Researcher: What is the target, and what are the two starting sequences?

Modeller: The target is phosphoribosylglycinamide formyltransferase from Bacteroidota, an enzyme of purine biosynthesis; the chain shown may be only one of its domains. The binder is a 64-residue minibinder.

Target sequence: MKKIAIFASGTGSNAERLIQHFSQSDVARVELLVSNVPDCGAVQKAKQHQVNVLIYDNAAFRDQGEMIAAELKSQQIDLIVLAGFLRMIPQALIRDFGKRMLNVHPALLPKFGGKGMYGMRVHEAVIAAGEKESGISIHRVTEHYDEGDILFQAKCSINDQDTAESLAIKIHDLEHLHFPLVVEKFVAQC

Starting binder sequence: GLSEEEKERVRQEAIRWLIEFKGMPEEEARRFVEVFMELYADEYDTPEQLMDKFQIYFAEKYGI

Researcher: Where on the target does the binder sit?

Modeller: Mostly on loops. The target offers a nonpolar strip, including Val37, Pro38, Leu86 and Met88, with Tyr118 alongside. Around it lie polar Asn36 and Asn58 and the positive residues Arg87, Lys115 and Arg121. The binder covers this with helix 1, helix 3 and its C-terminal end, while Glu28 on helix 2 forms a salt bridge with the target's Arg121. The structures are modelled, and every effect on binding described here comes from a computed score of the interface, not from a laboratory measurement.

Researcher: The first candidate is Q55E, on helix 3. What is its impact on binding strength?

Modeller: Binding strength is predicted to increase, by a plain margin. In the starting design, binder Gln55 packs against the target's Val37 and Leu86. Glu55 keeps Val37, gives up Leu86, and gains a salt bridge with the target's Arg87 plus hydrogen bonds to Asn36 and Asn58. Binder Trp17 also comes to rest on Arg87. The likely reason is charge: a negative side chain suits a positive arginine. Q55E joins the running best.

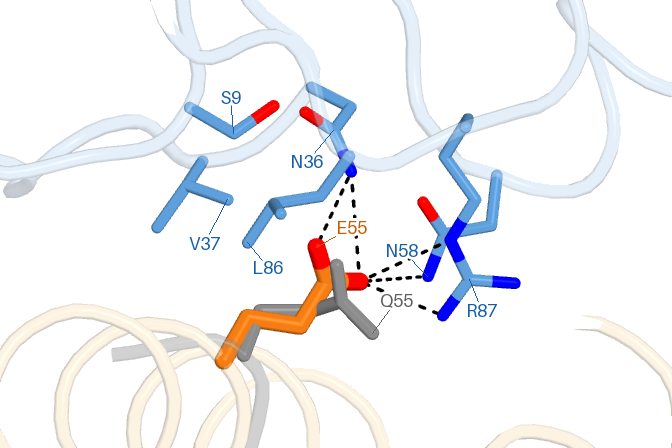
Close-up of Q55E, with the old side chain in gray, the new one in orange, and target residues including Asn36, Val37, Asn58 and Arg87 in blue. Here and below, any dashes link polar atoms that lie close in one sampled model; some don't hold up in repeat predictions, and the text doesn't count them.

Researcher: Next, G23A, E55D and I64W together. Which way does binding move?

Modeller: Downward, and by a large margin, in the prediction. Binder Ile64, at the C-terminal end, makes backbone hydrogen bonds to the target's Thr11 and packs on Gly84, Leu86, Tyr118 and Gly119. Trp64 still covers those four residues, but the Thr11 bonds are gone, replaced by a side-chain bond to the backbone of Gly84. Asp55 keeps Arg87 and Asn36 but loses Asn58, and Ala23 now touches Lys115. Losing the Thr11 bonds may contribute, though three mutations made together can't be separated. The running best stays as it is.

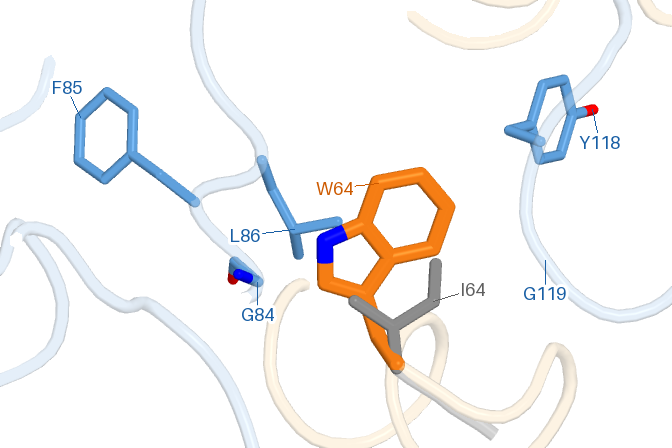
Close-up of I64W beside the target's Gly84, Leu86, Tyr118 and Gly119.

Researcher: Thinking about E55H on its own. Worth it?

Modeller: Probably not; binding is predicted to fall sharply. Glu55 holds the target's Arg87, Asn36 and Asn58, and His55 keeps only the packing on Val37. Two neighbours loosen as well: binder Trp17 leaves Arg87 and Ile64 leaves Gly119. Histidine lacks the negative charge that pairs with Arg87, which plausibly accounts for much of the drop. Glu55 stays.

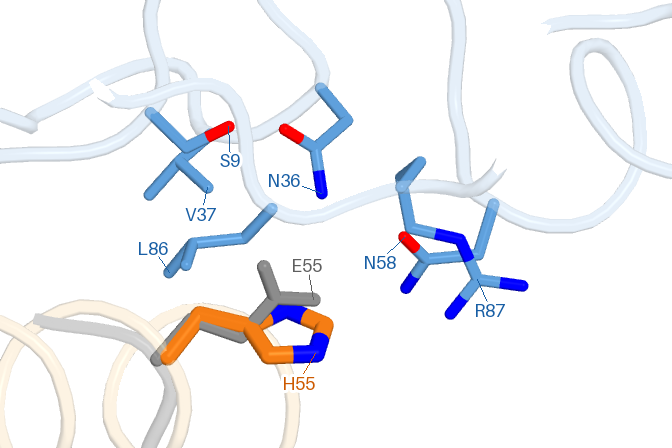
Close-up of E55H, with the target's Asn36, Val37, Asn58 and Arg87 drawn.

Researcher: How do K22R, D52N and Y62F, taken together, change engagement with the target?

Modeller: They are predicted to strengthen it, plainly. Yet the contacts hardly move. Arg22 on helix 1 keeps the backbone pairing with the target's Gly116 and the packing on Tyr118 that Lys22 had. On helix 3, Phe62 keeps Tyr62's packing on Tyr118 and Arg121 and its backbone pairing with Met120. Asn52 sits more loosely near Pro38 than Asp52 did. So the contacts don't explain the gain, and no single mutation can claim it. All three enter the running best.

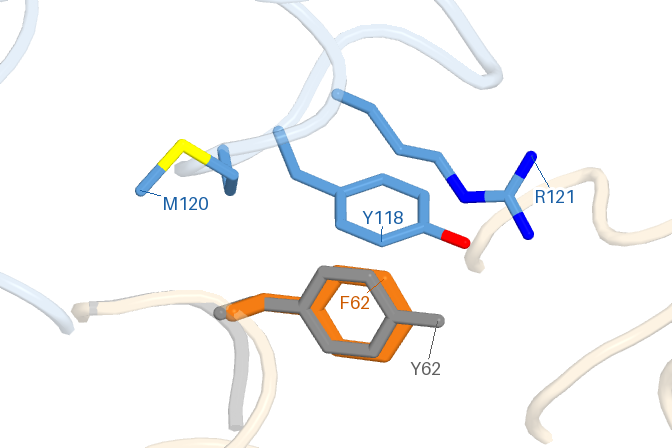
Close-up of Y62F against the target's Tyr118, Met120 and Arg121.

Researcher: Is F21L, on helix 1, deleterious to binding?

Modeller: No, it is predicted to be neutral. Phe21 packs on the target's Arg87, Met88 and Tyr145, and its backbone hydrogen-bonds to Tyr145. The smaller Leu21 keeps that bond and the packing on Met88, but drops the other two packing contacts. Their loss costs nothing noticeable in the prediction, so the aromatic ring seems to add little here. With no gain to show, L21 isn't carried forward.

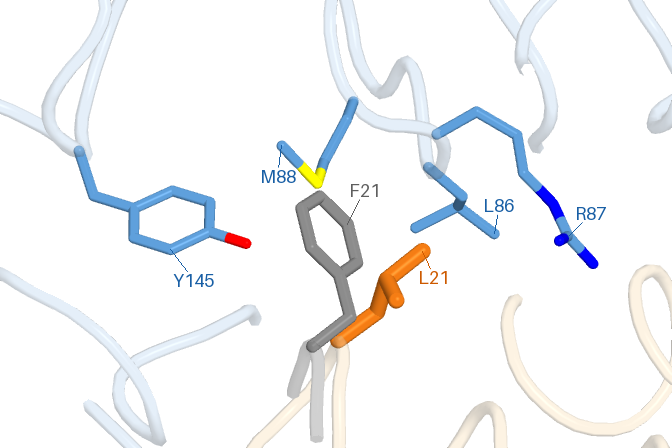
Close-up of F21L, with the target's Leu86, Arg87, Met88 and Tyr145 drawn.

Researcher: Is the candidate with E20D, E55Q and A59V a stronger binder?

Modeller: No, it's predicted to be a far weaker one. In the running best, Glu20 makes a backbone hydrogen bond to the target's Lys115, Glu55 holds Arg87, Asn36 and Asn58, and small Ala59 lies close to Gly10 and Leu86. With the three mutations, the model can't place the binder reliably, so there are no new contacts to interpret. E55Q removes the charge that pairs with Arg87, but the starting design also has Gln55 and is still placed, so that change alone may not be the whole story. The running best is unchanged.

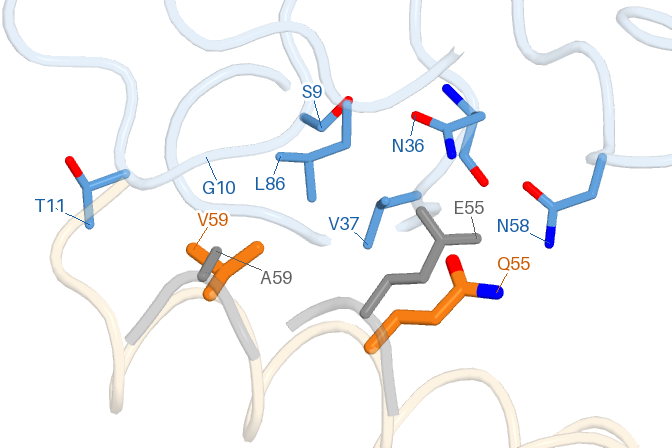
Close-up of E55Q and A59V, with target residues including Gly10, Asn36, Val37 and Leu86 drawn.

Researcher: What is the impact of Y44F, in the loop before helix 3, on binding strength?

Modeller: Binding strength is predicted to be unaffected. Neither Tyr44 nor Phe44 has a lasting contact with the target, so removing a hydroxyl there has nothing at the interface to disturb. Tyr44 stays.

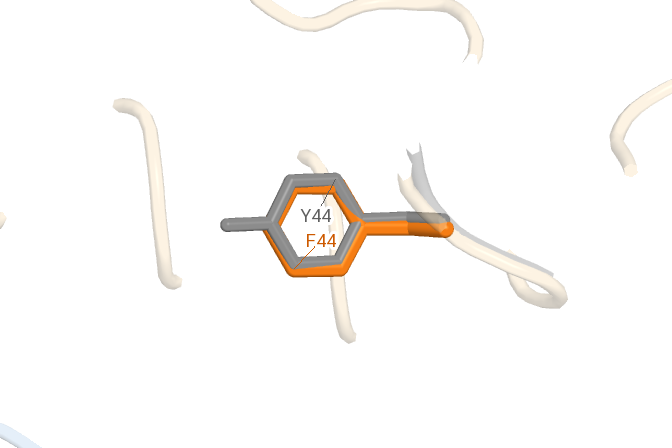
Close-up of Y44F, where no target residue is close enough to be drawn.

Researcher: Back to position 21, now with F21E. Which direction does binding take?

Modeller: Upward: a plain improvement is predicted. It comes with fewer listed contacts, not more. Phe21's packing on the target's Arg87 and Tyr145 goes, as does the backbone hydrogen bond to Tyr145; Glu21 keeps only Met88. The contacts therefore don't explain the gain. A negative charge in the neighbourhood of Arg87 may help, and uncharged Leu21 brought no such benefit, but no salt bridge appears, so that remains a guess. Glu21 joins the running best.

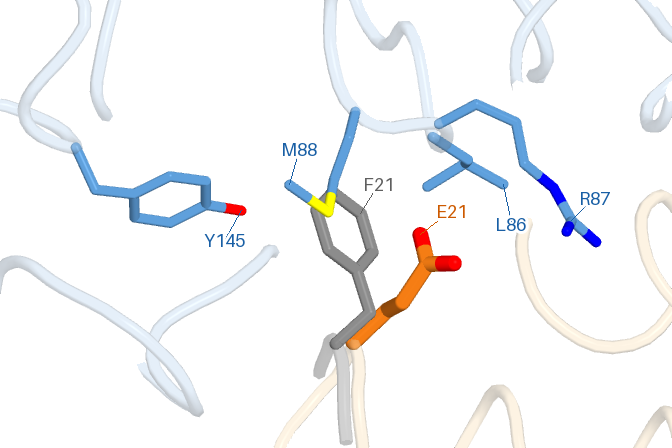
Close-up of F21E, with the target's Leu86, Arg87, Met88 and Tyr145 drawn.

Researcher: And E48D, on helix 3. Worth it?

Modeller: Not for binding; no real change is expected. Residue 48 has no lasting contact with the target in either form, and aspartate keeps the same charge on a shorter side chain. Glu48 stays.

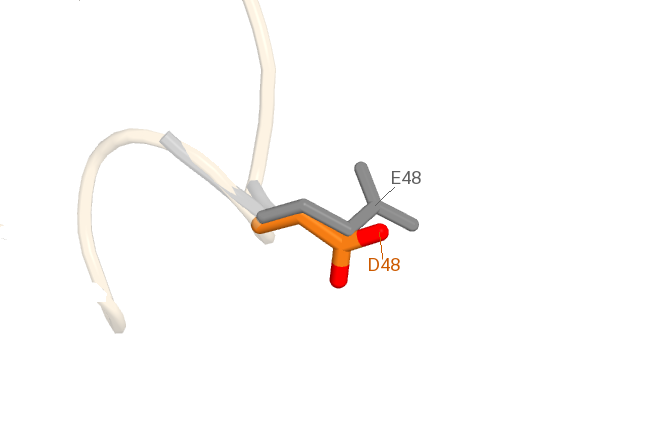
Close-up of E48D, with no target residue near enough to be drawn.

Researcher: How would E55Y, A59E and E60V together change the binder's engagement with the target?

Modeller: They are predicted to weaken it severely. Once again the model finds no dependable placement, so the new side chains' contacts can't be read. What is at risk is clear from the running best: Glu55's salt bridge with the target's Arg87, and the close fit of Ala59 near Gly10 and Leu86. Glu60 has no steady target contact to lose. Tyr55 can't replace the lost charge, and Glu59 puts a bulkier, charged group in a tight spot; either could hurt, but the combination doesn't say which does. None is kept.

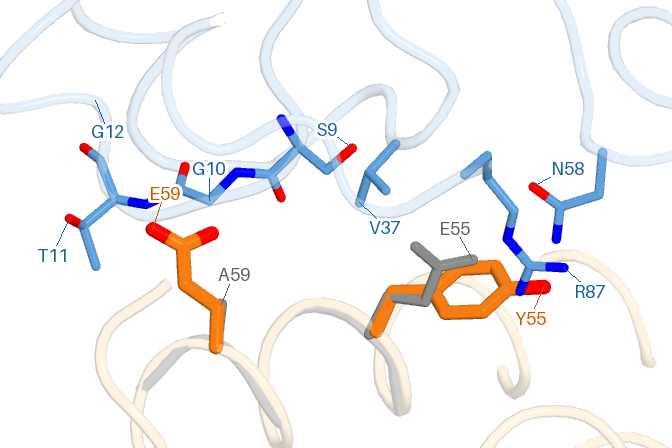
Close-up of E55Y and A59E, with the variant laid onto the earlier design's pose near the target's Gly10, Val37, Asn58 and Arg87.

Researcher: Is Q49E, also on helix 3, deleterious?

Modeller: No, it is predicted to be neutral. Neither Gln49 nor Glu49 holds any steady contact with the target. The added negative charge seems to be too far from the interface to matter, unlike the same exchange at position 55. Gln49 stays.

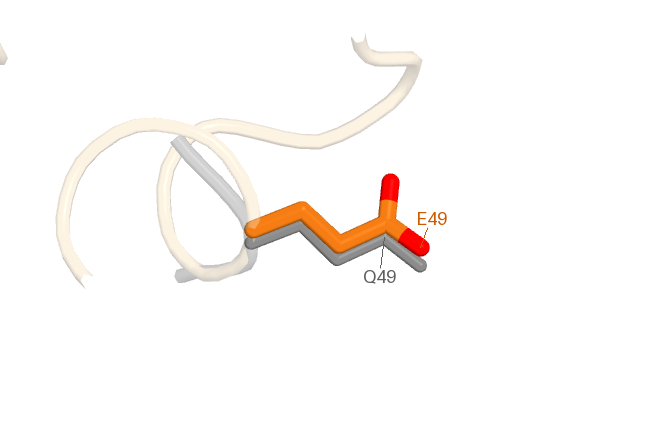
Close-up of Q49E, with no target residue close enough to be drawn.

Researcher: Is the candidate carrying E55V, A59L and G63S a stronger binder?

Modeller: No, a much weaker one is predicted, and the binder's placement is again unreliable. Val55 is nonpolar, so it can't form Glu55's salt bridge with the target's Arg87 or its hydrogen bonds to Asn36 and Asn58. Leu59 is larger than the Ala59 that sits near Gly10 and Leu86, and Gly63 lies near the target's His172. Losing the charge at 55 is a plausible contributor, but the three effects can't be told apart. The running best stands.

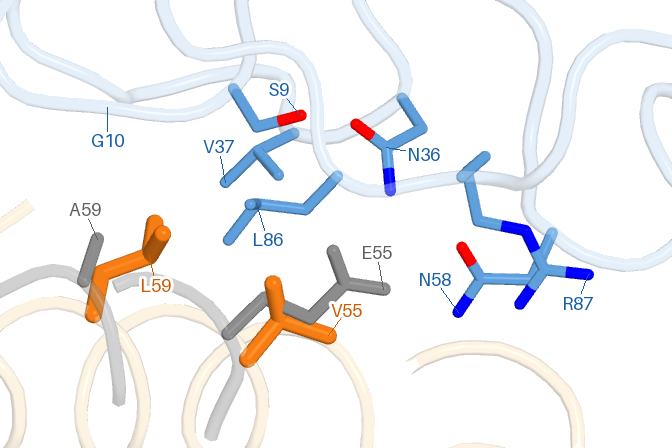
Close-up of E55V and A59L, with target residues including Gly10, Asn36, Leu86 and Arg87 drawn.

Researcher: What is the impact of R22H on binding strength?

Modeller: Binding strength is predicted to decrease, plainly. His22 keeps both listed contacts, the backbone pairing with the target's Gly116 and the packing on Tyr118, so the contacts don't account for the drop. Histidine is shorter than arginine and usually less positively charged, which may matter. Arg22 stays.

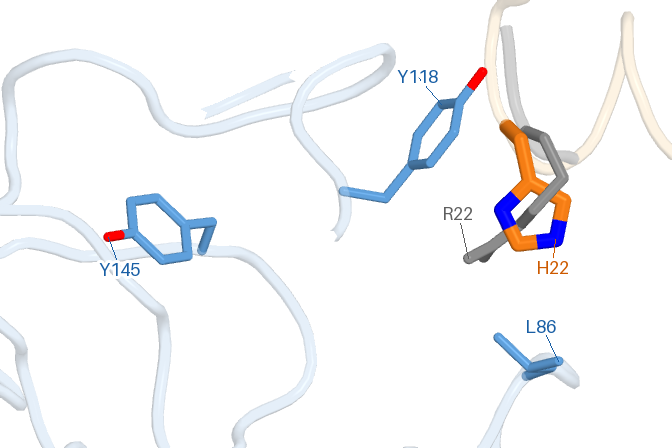
Close-up of R22H, with the target's Leu86, Tyr118 and Tyr145 drawn.

Researcher: For W17D, E21W and G63T together, which way does binding go?

Modeller: Downward, by a large margin, in the prediction. Trp17 on helix 1 packs on the target's Leu86 and Arg87; Asp17 keeps a salt bridge with Arg87 but no longer covers Leu86. Trp21 rests on Met88, as Glu21 does. Thr63 gains packing on Met120 and His172, and binder Arg22 reaches Leu86, while Glu55 loses its bond to Asn36. Swapping a large aromatic for a small charged residue beside nonpolar Leu86 is a likely cost, though the mutations aren't tested separately. The running best is unchanged.

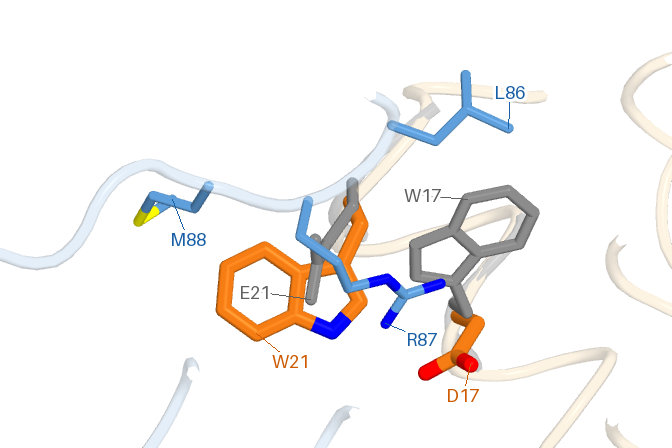
Close-up of W17D and E21W, with the target's Leu86, Arg87 and Met88 drawn.

Researcher: And N52Q, on helix 3. Worth it?

Modeller: Probably not; binding is predicted to fall, plainly. Asn52 and Gln52 both pack on the target's Pro38, so the contacts don't explain it. The two share the same chemistry, which leaves the extra length of glutamine as the likeliest difference. Asn52 stays.

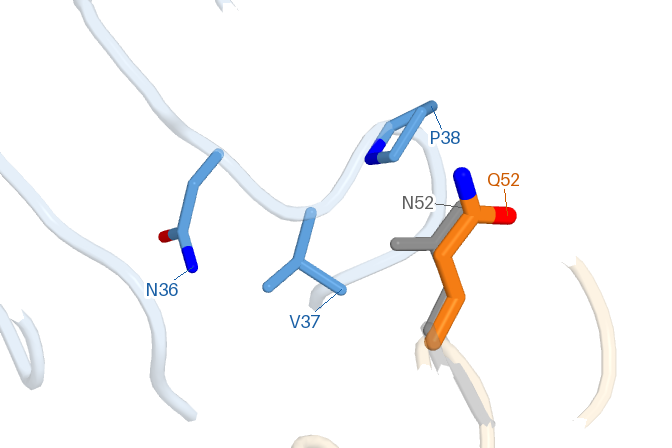
Close-up of N52Q beside the target's Asn36, Val37 and Pro38.

Researcher: That is the last candidate. Which design is best overall?

Modeller: The running best after F21E: the starting design plus Q55E, K22R, D52N, Y62F and F21E. Its predicted binding is far better than the start's, and its modelled interface is confident.

Final binder sequence: GLSEEEKERVRQEAIRWLIEERGMPEEEARRFVEVFMELYADEYDTPEQLMNKFEIYFAEKFGI

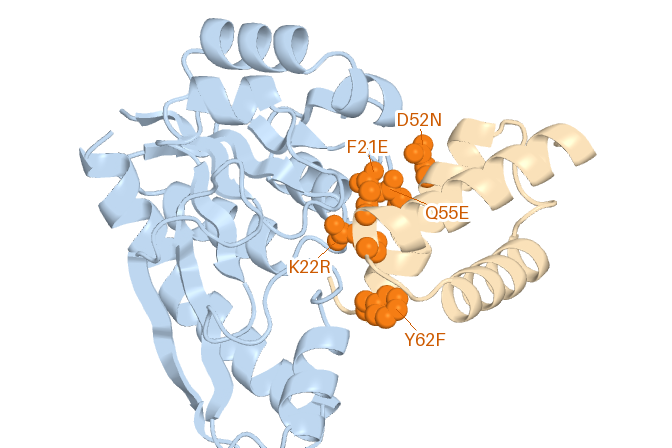
The whole final complex, with the target in pale blue, the binder in pale orange, and the side chains that differ from the start as orange spheres.

Researcher: So what does this target want from a binder?

Modeller: The predictions favor a nonpolar core with well-placed charge beside it. On the binder, Trp17 and Phe58 cover the target's Leu86, Ile56 covers Val37, Phe62 lies on Tyr118 and Arg121, and Ile64 packs around Leu86 while its backbone bonds to Thr11. Large nonpolar side chains suit these places. Replacing Trp17 or Ile64 appears only in combinations that fare badly, so the advice to keep them is reasonable but not isolated.

Position 55 gives the clearest lesson. It wants glutamate, to meet Arg87, Asn36 and Asn58. Glutamine is predicted to be weaker and histidine far weaker, each in a single swap; aspartate, tyrosine and valine appear only in poor combinations.

Position 21 favors glutamate over phenylalanine or leucine, for reasons the contacts leave open. Position 22 favors arginine over histidine, and position 52 asparagine over glutamine. The gains from K22R, D52N and Y62F remain shared among the three.

Avoid giving up the negative charge at 55, and be wary of enlarging Ala59: valine, glutamate and leucine there all coincide with an unreliable placement, though always alongside a change at 55. Positions 44, 48 and 49, away from the target, tolerate the small changes tried, so they offer little leverage on binding.